Client: The target is an ArsR family transcriptional regulator from Thermodesulfobacteriota.

Target sequence: METLAFFFKALADPTRLRILRCLTHGELCVCDIMAALDMPQSTVSRHLATLRHAGLVAGRRGGKWMYYRLAEQDSHLAGSVAEMLTGPGSPLHDFPEARGDESRLRHHFETKDAAKCD

Starting minibinder: SEELEKLKERVLAEIIIFMIIFSYYFDEDGLEILERALERFSERFKKTESEEEVFKAAKEFIDELEEAFPGDEKLQKLIEELRRRIEKLEN

Predicted structure:
């Protein structure tokens, strides 16, 4: 309960919401997210760190690269919010940037070599 | 009670999702107003011990936002939608 403002603060940023929307497709590495958002690594990594600290994403090492996915939530409230926010009916899919992000991500995967994350 | 706790979770989820959507449309000053309103709601909400008190806290929050952003048609529509969703839970 006392963390409600903290939870909102972690989510109330357009860039972090765009990252979360991208991750609804499944696990992505940082370079996939960079391509989708058209943003530099330093910016994307900073936002991922914030999301990870808030328990909204989970990271794993896959060889040289860090991969990120939506985190599983322990509490009923956090789980309910996460499901409403990242599910098929989520309002994130209606934001202005969503089409551009989706188009760039799709193009990235269509042209991606297996060794893309540098 | 278990029924009261379930109601509190449903109301909180609605308010949090609304705040996330609502925040997308604001600059830094608007976000500060939203954060303060959420903090005041949180303080009232954790003290609630009945369904009547839960809905009173939610409605006070909605009223506060409505007063804070007069004349913005898009924001007022979002606030109206939250009010409708809360009233539906109240039955």
């Amino acid at each position: 309960m006392e963390t409600l403002a903290f939870f909102f603060k972690a989510l109330a940023d357009p860039t972090r919401l765009r990252i979360l929307r991208c991750l609804t497709h499944g696990e992505l590495c940082v370079c996939d997210i960079m391509a989708a958002l058209d943003m530099p690594q330093s910016t994307v990594s900073r936002h991922l760190a914030t999301l990870r600290h808030a328990g909204l994403v989970a990271g794993r090492r896959g060889g040289k690269w860090m991969y990120y996915r939506l985190a599983e939530q322990d509490s009923h409230l956090a789980g309910s919010v996460a499901e409403m926010l990242t599910g098929p009916g989520s309002p994130l899919h209606d934001f202005p940037e969503a089409r551009g992000d989706e188009s760039r991500l799709r193009h990235h995967f269509e042209t991606k070599d297996a060794a893309k994350c540098d | 009670s278990e029924e009261l706790e379930k109601l509190k979770e449903r109301v909180l989820a609605e308010i949090i999702i609304f705040m996330i959507i609502f925040s997308y449309y604001f600059d830094e000053d608007g976000l500060e107003i939203l954060e303060r309103a959420l903090e005041r709601f949180s303080e009232r909400f954790k003290k609630t011990e009945s369904e009547e008190e839960v809905f009173k806290a939610a409605k006070e929050f909605i009223d506060e936002l409505e007063e804070a952003f007069p004349g913005d048609e898009k924001l007022q529509k979002l606030i109206e939608e939250l009010r409708r969703r809360i009233e539906k839970l109240e039955n």

Consultant: Every structure here, and every gain, loss or tie, comes from computation rather than measurement.

Client: The first mutant carries p.Ile20Leu and p.Tyr24Trp. In the binder's first helix, Ile20 touches target Leu17, and Tyr24 meets target Phe95 and Pro96. What happens?

Consultant: It is predicted to bind worse than the starting design, which remains our reference. No reliable pose emerges. Tryptophan may be too bulky, though the reshaped side chain at 20 could also be responsible.

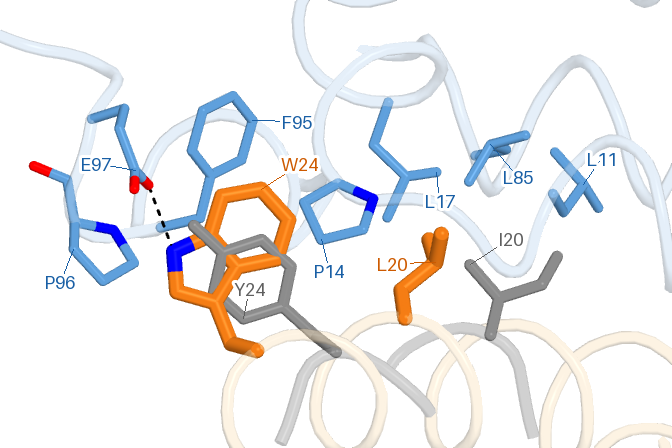
Binder mutations p.Ile20Leu and p.Tyr24Trp near target Leu17, Phe95 and Pro96, with old side chains gray, new ones orange and target residues blue. In every panel, a dashed line is a polar contact in that particular model; the text follows the consensus of the predictions, so the two can differ.

Client: What about replacing that tyrosine through p.Tyr24Leu, together with p.Ile17Lys? Binder Ile17 rests on target Met84.

Consultant: The modelled interface improves, making this the reference. Leu24 contacts target Pro14 and Leu17, Lys17 keeps Met84, and binder Ser23 gains target Ala12. Leucine may fit this nonpolar patch better than a ring, while lysine's hydrocarbon stem can still lie against methionine.

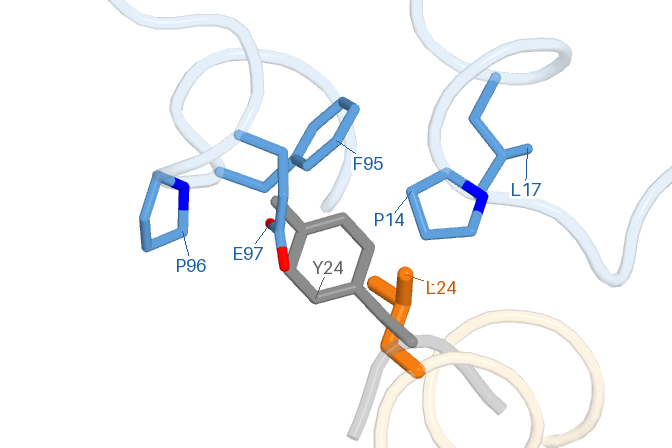
p.Tyr24Leu with target Pro14, Leu17, Phe95 and Pro96.

Client: Also in helix one, consider p.Ala13Gly and p.Ile15Val. Ala13 has no consistent partner, and Ile15 grazes target Leu4.

Consultant: This is expected to be a much stronger binder, so both mutations stay. Gly13 only brushes target Met84, and Val15 still grazes Leu4. Elsewhere, binder Ile20 trades target Leu17 for Leu85, Phe22 gains target Phe8, and Ser23 loses target Ala12. Smaller residues may let the helix settle differently, but the contacts hardly explain so large a gain.

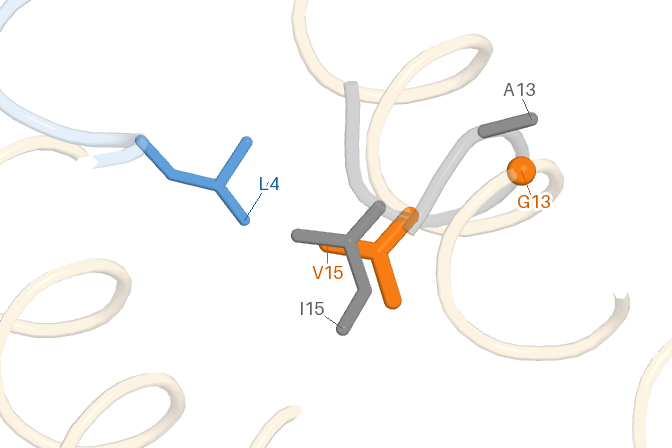
p.Ala13Gly and p.Ile15Val with target Leu4.

Client: How do p.Ile16Asn, p.Phe22Asn and p.Ser23Asn fare? Ile16 contacts target Leu4, Ser80, Val81 and Met84; Phe22 touches target Phe8, and Ser23 target Leu11.

Consultant: The mutant is far less likely to bind, by the model, and has no dependable pose. We keep the reference. Burying polar amides against a largely oily surface probably costs hydration without supplying hydrogen-bond partners.

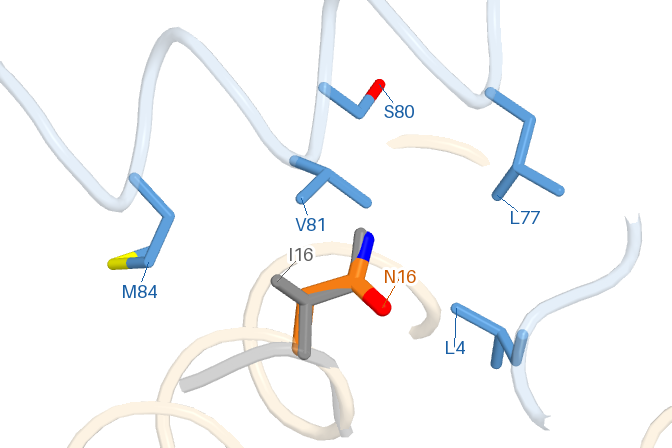
p.Ile16Asn, laid onto the earlier design's pose, with target Leu4, Ser80, Val81 and Met84.

Client: Take p.Ile21Phe with p.Leu38Met. Ile21 touches target Pro91, while Leu38, in helix two, covers target Leu4, Ala5 and Phe8.

Consultant: The modelled interface deteriorates sharply, and neither is kept. Phe21 adds target Met84, but Met38 retains only Phe8. The binder shifts, pulling Ile16 off target Ser80, Val81 and Met84. The larger ring may lever the helix away, or methionine may fill its site poorly.

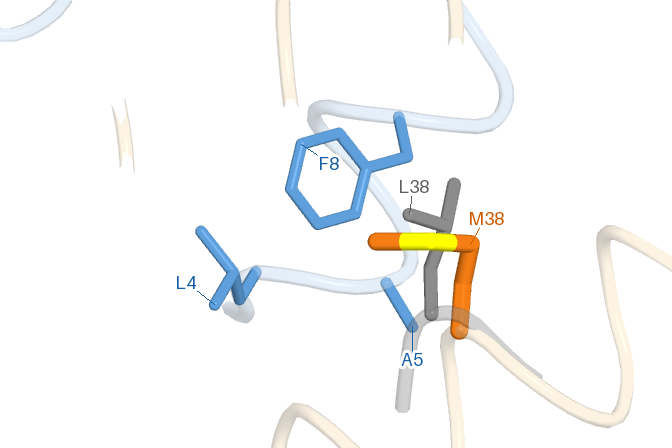
p.Leu38Met with target Leu4, Ala5 and Phe8.

Client: And p.Met19Ile alone? This helix-one methionine lies against target Leu4 and Phe8.

Consultant: It is predicted to bind better and becomes the reference. Ile19 contacts target Phe8, Leu11 and Ala12. The pose moves, bringing binder Leu12 and Val15 onto Phe8 as Phe22 leaves it. A compact, branched side chain apparently seats the helix more snugly here, and with a single mutation the credit is clear.

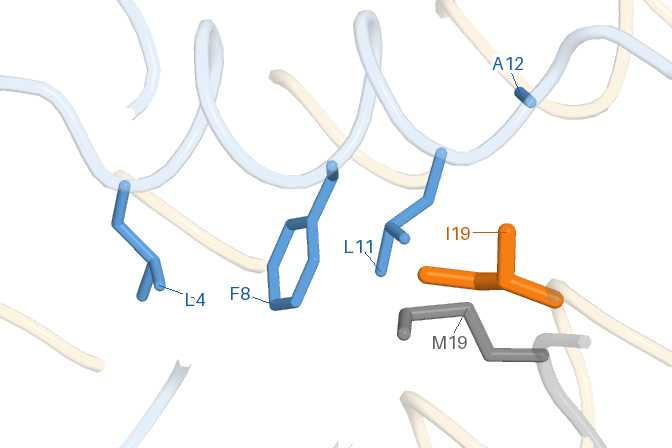
p.Met19Ile with target Leu4, Phe8, Leu11 and Ala12.

Client: Next are p.Tyr25His and p.Ser42Ala. Tyr25 skims target Pro91 and Asp94; Ser42, in helix two, meets target Leu4 and Ala5.

Consultant: They are about level by the score, so the reference stands. His25 has no lasting contact, while Ala42 keeps both partners and adds target Phe8. Position 25 seems peripheral, and the hydroxyl at 42 looks dispensable.

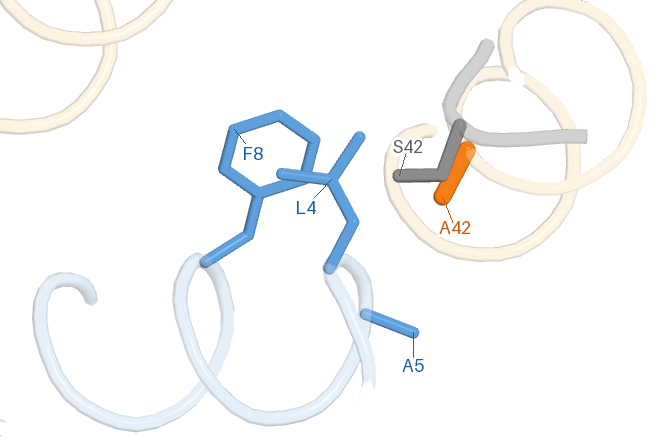
p.Ser42Ala with target Leu4, Ala5 and Phe8.

Client: What of p.Glu9Arg and p.Lys17Ile? Binder Glu9 hydrogen-bonds to target His76, and Lys17 leans on target Met84.

Consultant: This is expected to be a far weaker binder, with no convincing pose, and is dropped. Reversing the charge beside His76 could be the cause. Isoleucine was accommodated at 17 in the starting design, but losing lysine may matter now.

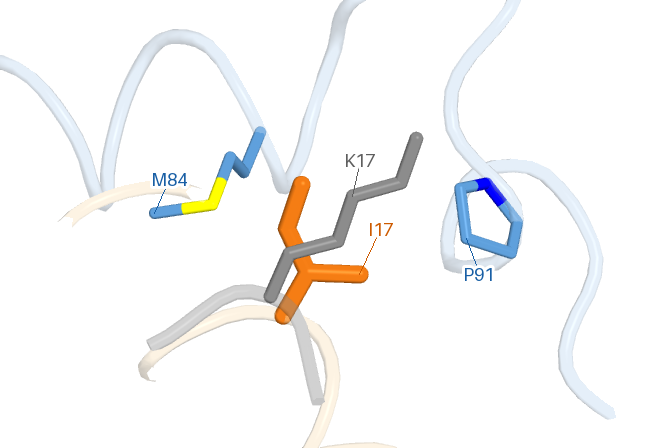
p.Lys17Ile with target Met84 and Pro91.

Client: Suppose the only change is p.Phe41Met, where helix two touches target Phe8.

Consultant: That is inferior by the score, so phenylalanine stays. Met41 still reaches Phe8, which gains binder Ile16 but loses Val15. A rigid aromatic ring probably supports the cluster around Phe8 better than a flexible chain.

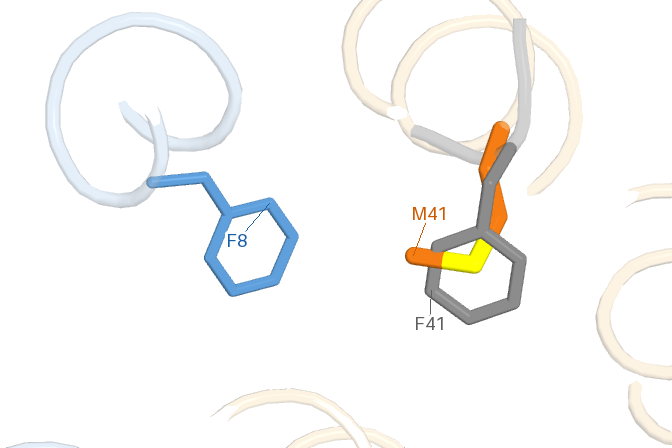
p.Phe41Met with target Phe8.

Client: How about p.Glu9Gln, at the glutamate that hydrogen-bonds to target His76?

Consultant: Predicted binding is essentially unchanged, as is our reference. Gln9 loses the bond and only brushes target His76 and Leu77. Neither that bond nor the negative charge seems essential.

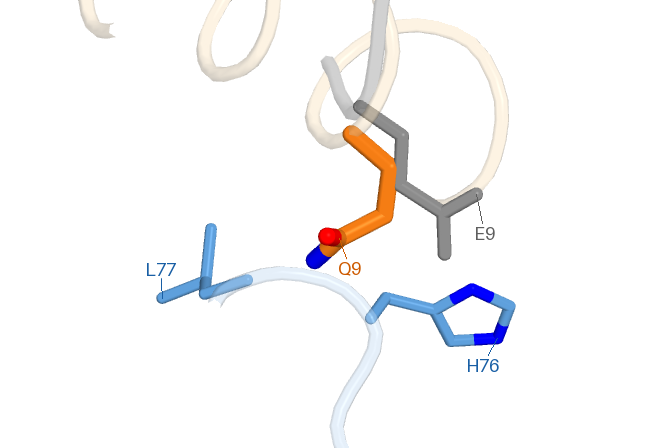
p.Glu9Gln with target His76 and Leu77.

Client: Now p.Ser23Ala, p.Leu38Ile and p.Ile79Val. Ser23 faces target Ala12, Leu38 touches target Phe8, and Ile79, in helix four, has no regular target contact.

Consultant: The mutant is more likely to bind, by the model, and all three carry forward. Ala23 keeps Ala12, Ile38 adds target Ala5, and Val79 stays off the interface. Binder Glu39 gains target Lys9, and Leu24 gains target Pro14. Alanine favors helices and is easier to bury than serine, which may help, but the individual contributions are unresolved.

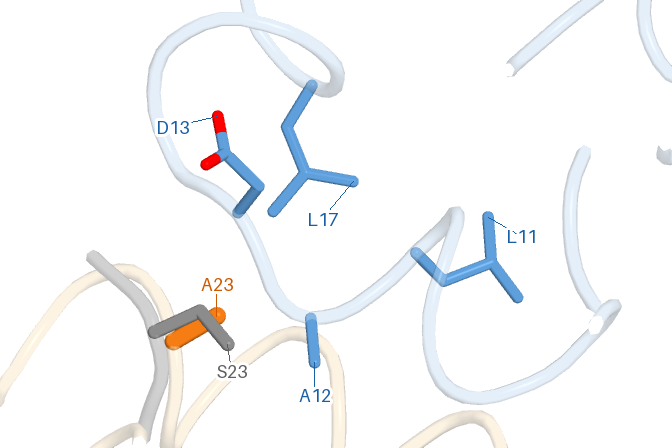
p.Ser23Ala with target Leu11, Ala12, Asp13 and Leu17.

Client: What follows from p.Ala23Met and p.Ser42Val? Ala23 sits against target Ala12, and Ser42 against target Leu4 and Ala5.

Consultant: The mutant is predicted to bind much worse, with no trustworthy pose, and we discard it. Both side chains grow, so crowding is plausible, especially for methionine in a space that suited alanine.

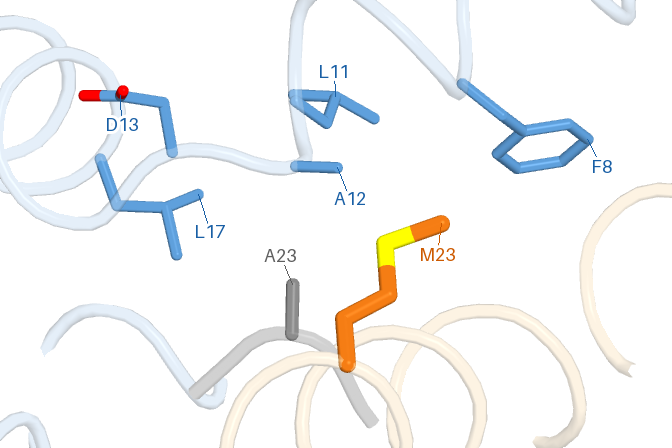
p.Ala23Met with target Phe8, Leu11, Ala12 and Asp13.

Client: Consider p.Ile19Met with p.Glu39Gln. Ile19 contacts target Phe8, Leu11 and Ala12, and Glu39, in helix two, forms a salt bridge with target Lys9.

Consultant: It is far inferior by the score, and the reference holds. Met19 returns to target Leu4 and Phe8, Gln39 touches target Ala5 instead of Lys9, and a shifted pose takes binder Leu12, Val15 and Ile16 off Phe8. This fits the earlier preference for isoleucine, though the lost charge pair may contribute.

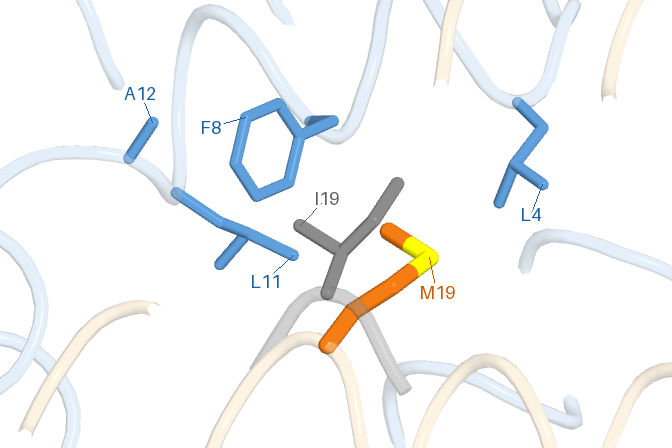
p.Ile19Met with target Leu4, Phe8, Leu11 and Ala12.

Client: And p.Glu39Asp, p.Ser42Val and p.Thr48Ser? Glu39 pairs with target Lys9, Ser42 touches target Leu4 and Ala5, and Thr48 lies in a loop without a stable target partner.

Consultant: The modelled interface is about as good as before, so none is adopted. Asp39 preserves the salt bridge, Val42 adds target Phe8, and Ser48 remains uninvolved, while binder Ile19 loses target Leu11. Since valine can be tolerated at 42, Met23 becomes the likelier cause of the earlier loss.

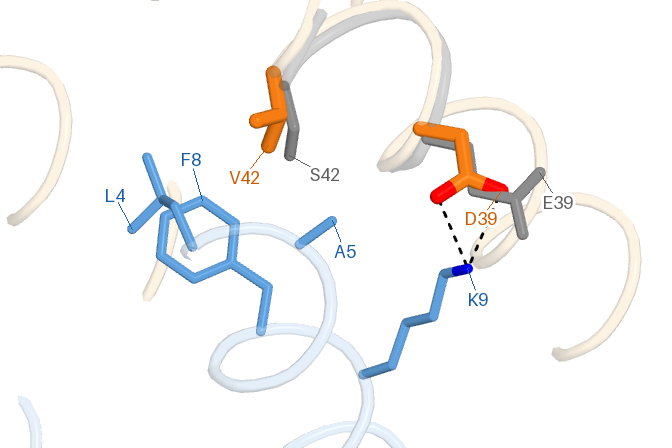
p.Ser42Val and p.Glu39Asp with target Leu4, Ala5, Phe8 and Lys9.

Client: Another mutant combines p.Ile16Met, p.Ala23Leu and p.Leu34Phe. Ile16 contacts target Phe7, Phe8, Leu11, Leu77, Ser80 and Val81. Ala23 touches target Ala12, which Leu34 grazes from helix two.

Consultant: The model makes binding much less likely and finds no settled pose. Nothing is carried forward. Enlarging both 23 and 34 probably overfills the space by Ala12, although Met16 cannot be cleared.

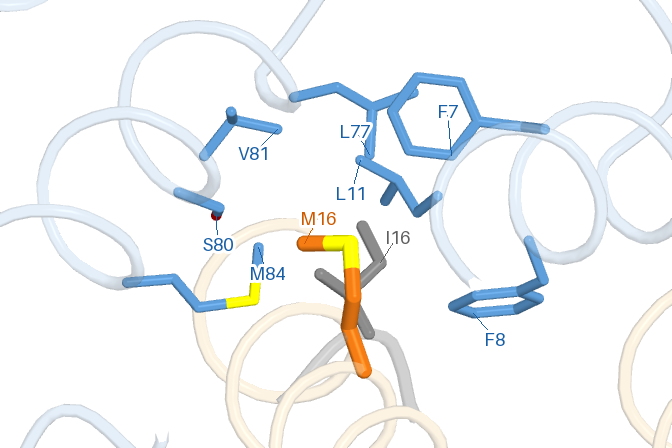
p.Ile16Met with target Phe7, Phe8, Leu11, Leu77, Ser80 and Val81.

Client: What about p.Ile16Ala, at that same well-surrounded isoleucine, with p.Glu35Val? Glu35, in helix two, lies against target Lys9.

Consultant: We get a design expected to be a stronger binder, and a new reference. Ala16 keeps only target Phe8, and Val35 still meets Lys9. Binder Lys17 gains target Ser80, Ile20 gains target Val81, and Glu9 leaves target His76 and hydrogen-bonds to the backbone of target Leu77. A smaller residue at 16 may let its neighbors approach, or valine may cover the lysine's stem better. Evidently, a residue with many contacts can still be replaceable.

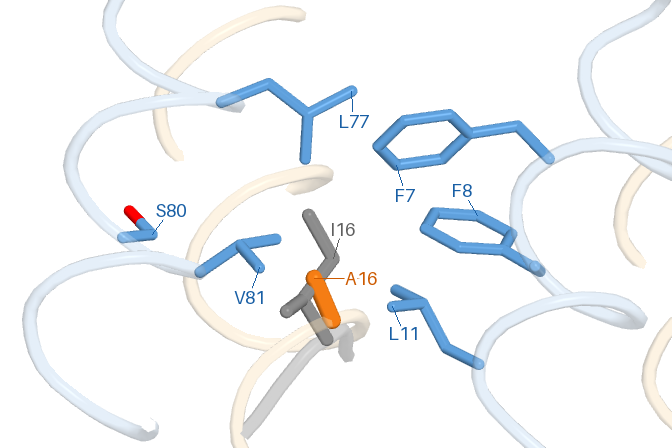
p.Ile16Ala with target Phe7, Phe8, Leu11, Leu77, Ser80 and Val81.

Client: Then p.Ile19Ala and p.Glu39Asp? Ile19 sits on target Phe8, Leu11 and Ala12, while Glu39 bridges to target Lys9.

Consultant: Predicted binding is far worse, no credible pose remains, and the reference is retained. Aspartate was tolerated at 39 before, so the likelier problem is a hollow left by removing isoleucine's bulk.

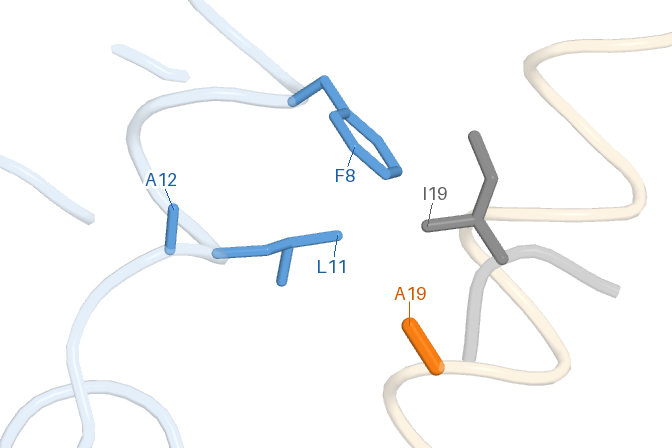
p.Ile19Ala with target Phe8, Leu11 and Ala12.

Client: How do p.Leu24Phe and p.Leu31Ala compare? Leu24 nestles among target Pro14, Leu17, Pro91, Leu92 and Phe95, and Leu31, in helix two, also touches Pro14.

Consultant: The modelled interface deteriorates greatly, so both leucines stay. Phe24 loses Pro91, Ala31 has no persistent contact, and a salt bridge between binder Lys17 and target Glu83 disappears. A ring may fit poorly at 24, as tyrosine and tryptophan suggested, but uncovering Pro14 could matter too.

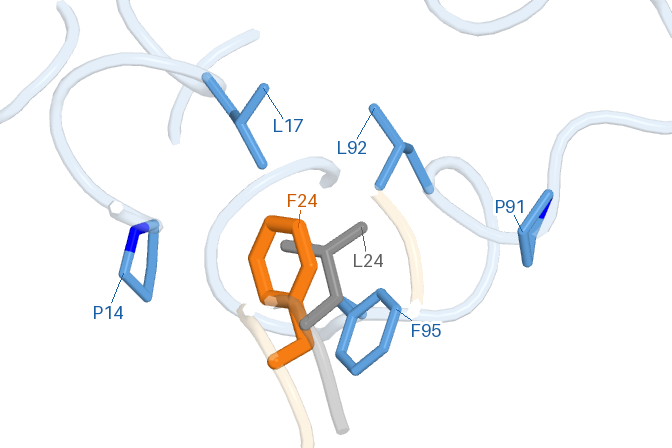
p.Leu24Phe with target Pro14, Leu17, Pro91, Leu92 and Phe95.

Client: And p.Val15Glu with p.Ala23Phe? Val15 touches target Phe8, and Ala23 target Ala12.

Consultant: The mutant is expected to be a much weaker binder and cannot be placed with confidence, so it is set aside. It probably puts a charge against an aromatic ring and a bulky group into a tight gap; either could suffice.

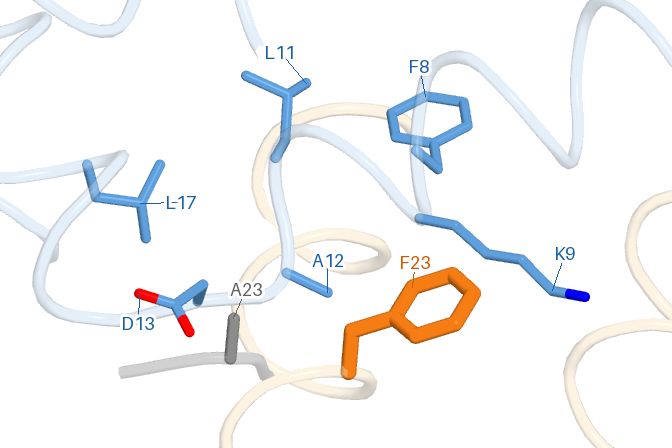
p.Ala23Phe with target Phe8, Leu11, Ala12 and Asp13.

Client: Which design comes out best overall?

Consultant: The reference established by p.Ile16Ala and p.Glu35Val. It also carries p.Ala13Gly, p.Ile15Val, p.Ile17Lys, p.Met19Ile, p.Ser23Ala, p.Tyr24Leu, p.Leu38Ile and p.Ile79Val. It is predicted to bind far better than the starting design, with a confidently modelled interface.

Final sequence: SEELEKLKERVLGEVAKFIIIFALYFDEDGLEILVRAIERFSERFKKTESEEEVFKAAKEFIDELEEAFPGDEKLQKLVEELRRRIEKLEN

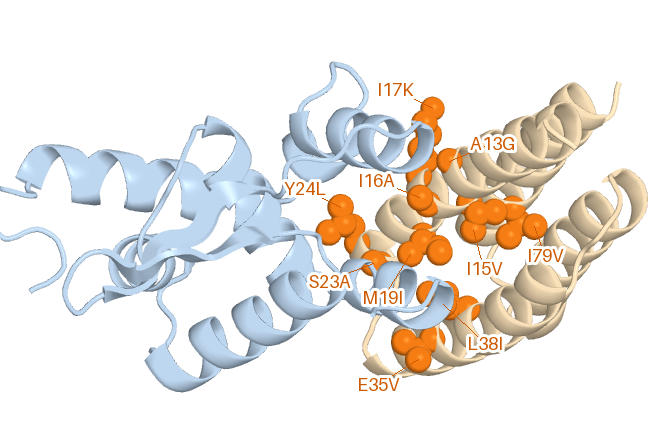
The whole final complex, with the target pale blue, the binder pale orange and side chains that differ from the start as orange spheres.

Client: So what does this target want from a binder?

Consultant: The predictions favor a close-fitting, nonpolar face on two helices. Target Phe8 is the hub, surrounded by binder Leu12, Val15, Ala16, Ile19, Ile38 and Phe41. The clearest preferences, each isolated by a single mutation, are isoleucine at 19 and phenylalanine at 41, both over methionine. Binder Leu24 fills the patch between target Pro14 and Phe95, with Leu31 alongside, while Ile20 and Ile21 cover target Met84.

They also favor small residues at binder positions 13, 16 and 23. Every mutant with something larger than serine at 23 fares much worse, though always alongside other mutations. Around the edges, the best design pairs an acid at 39 with target Lys9, and its Lys17 with target Glu83. Positions 25 and 42 appear more forgiving, and 9 accepts glutamine.

The predictions argue against bulk at 23, aromatic rings at 24, shrinking 19 or 31, and polar or charged groups around target Phe8, although these warnings rest on combined mutations.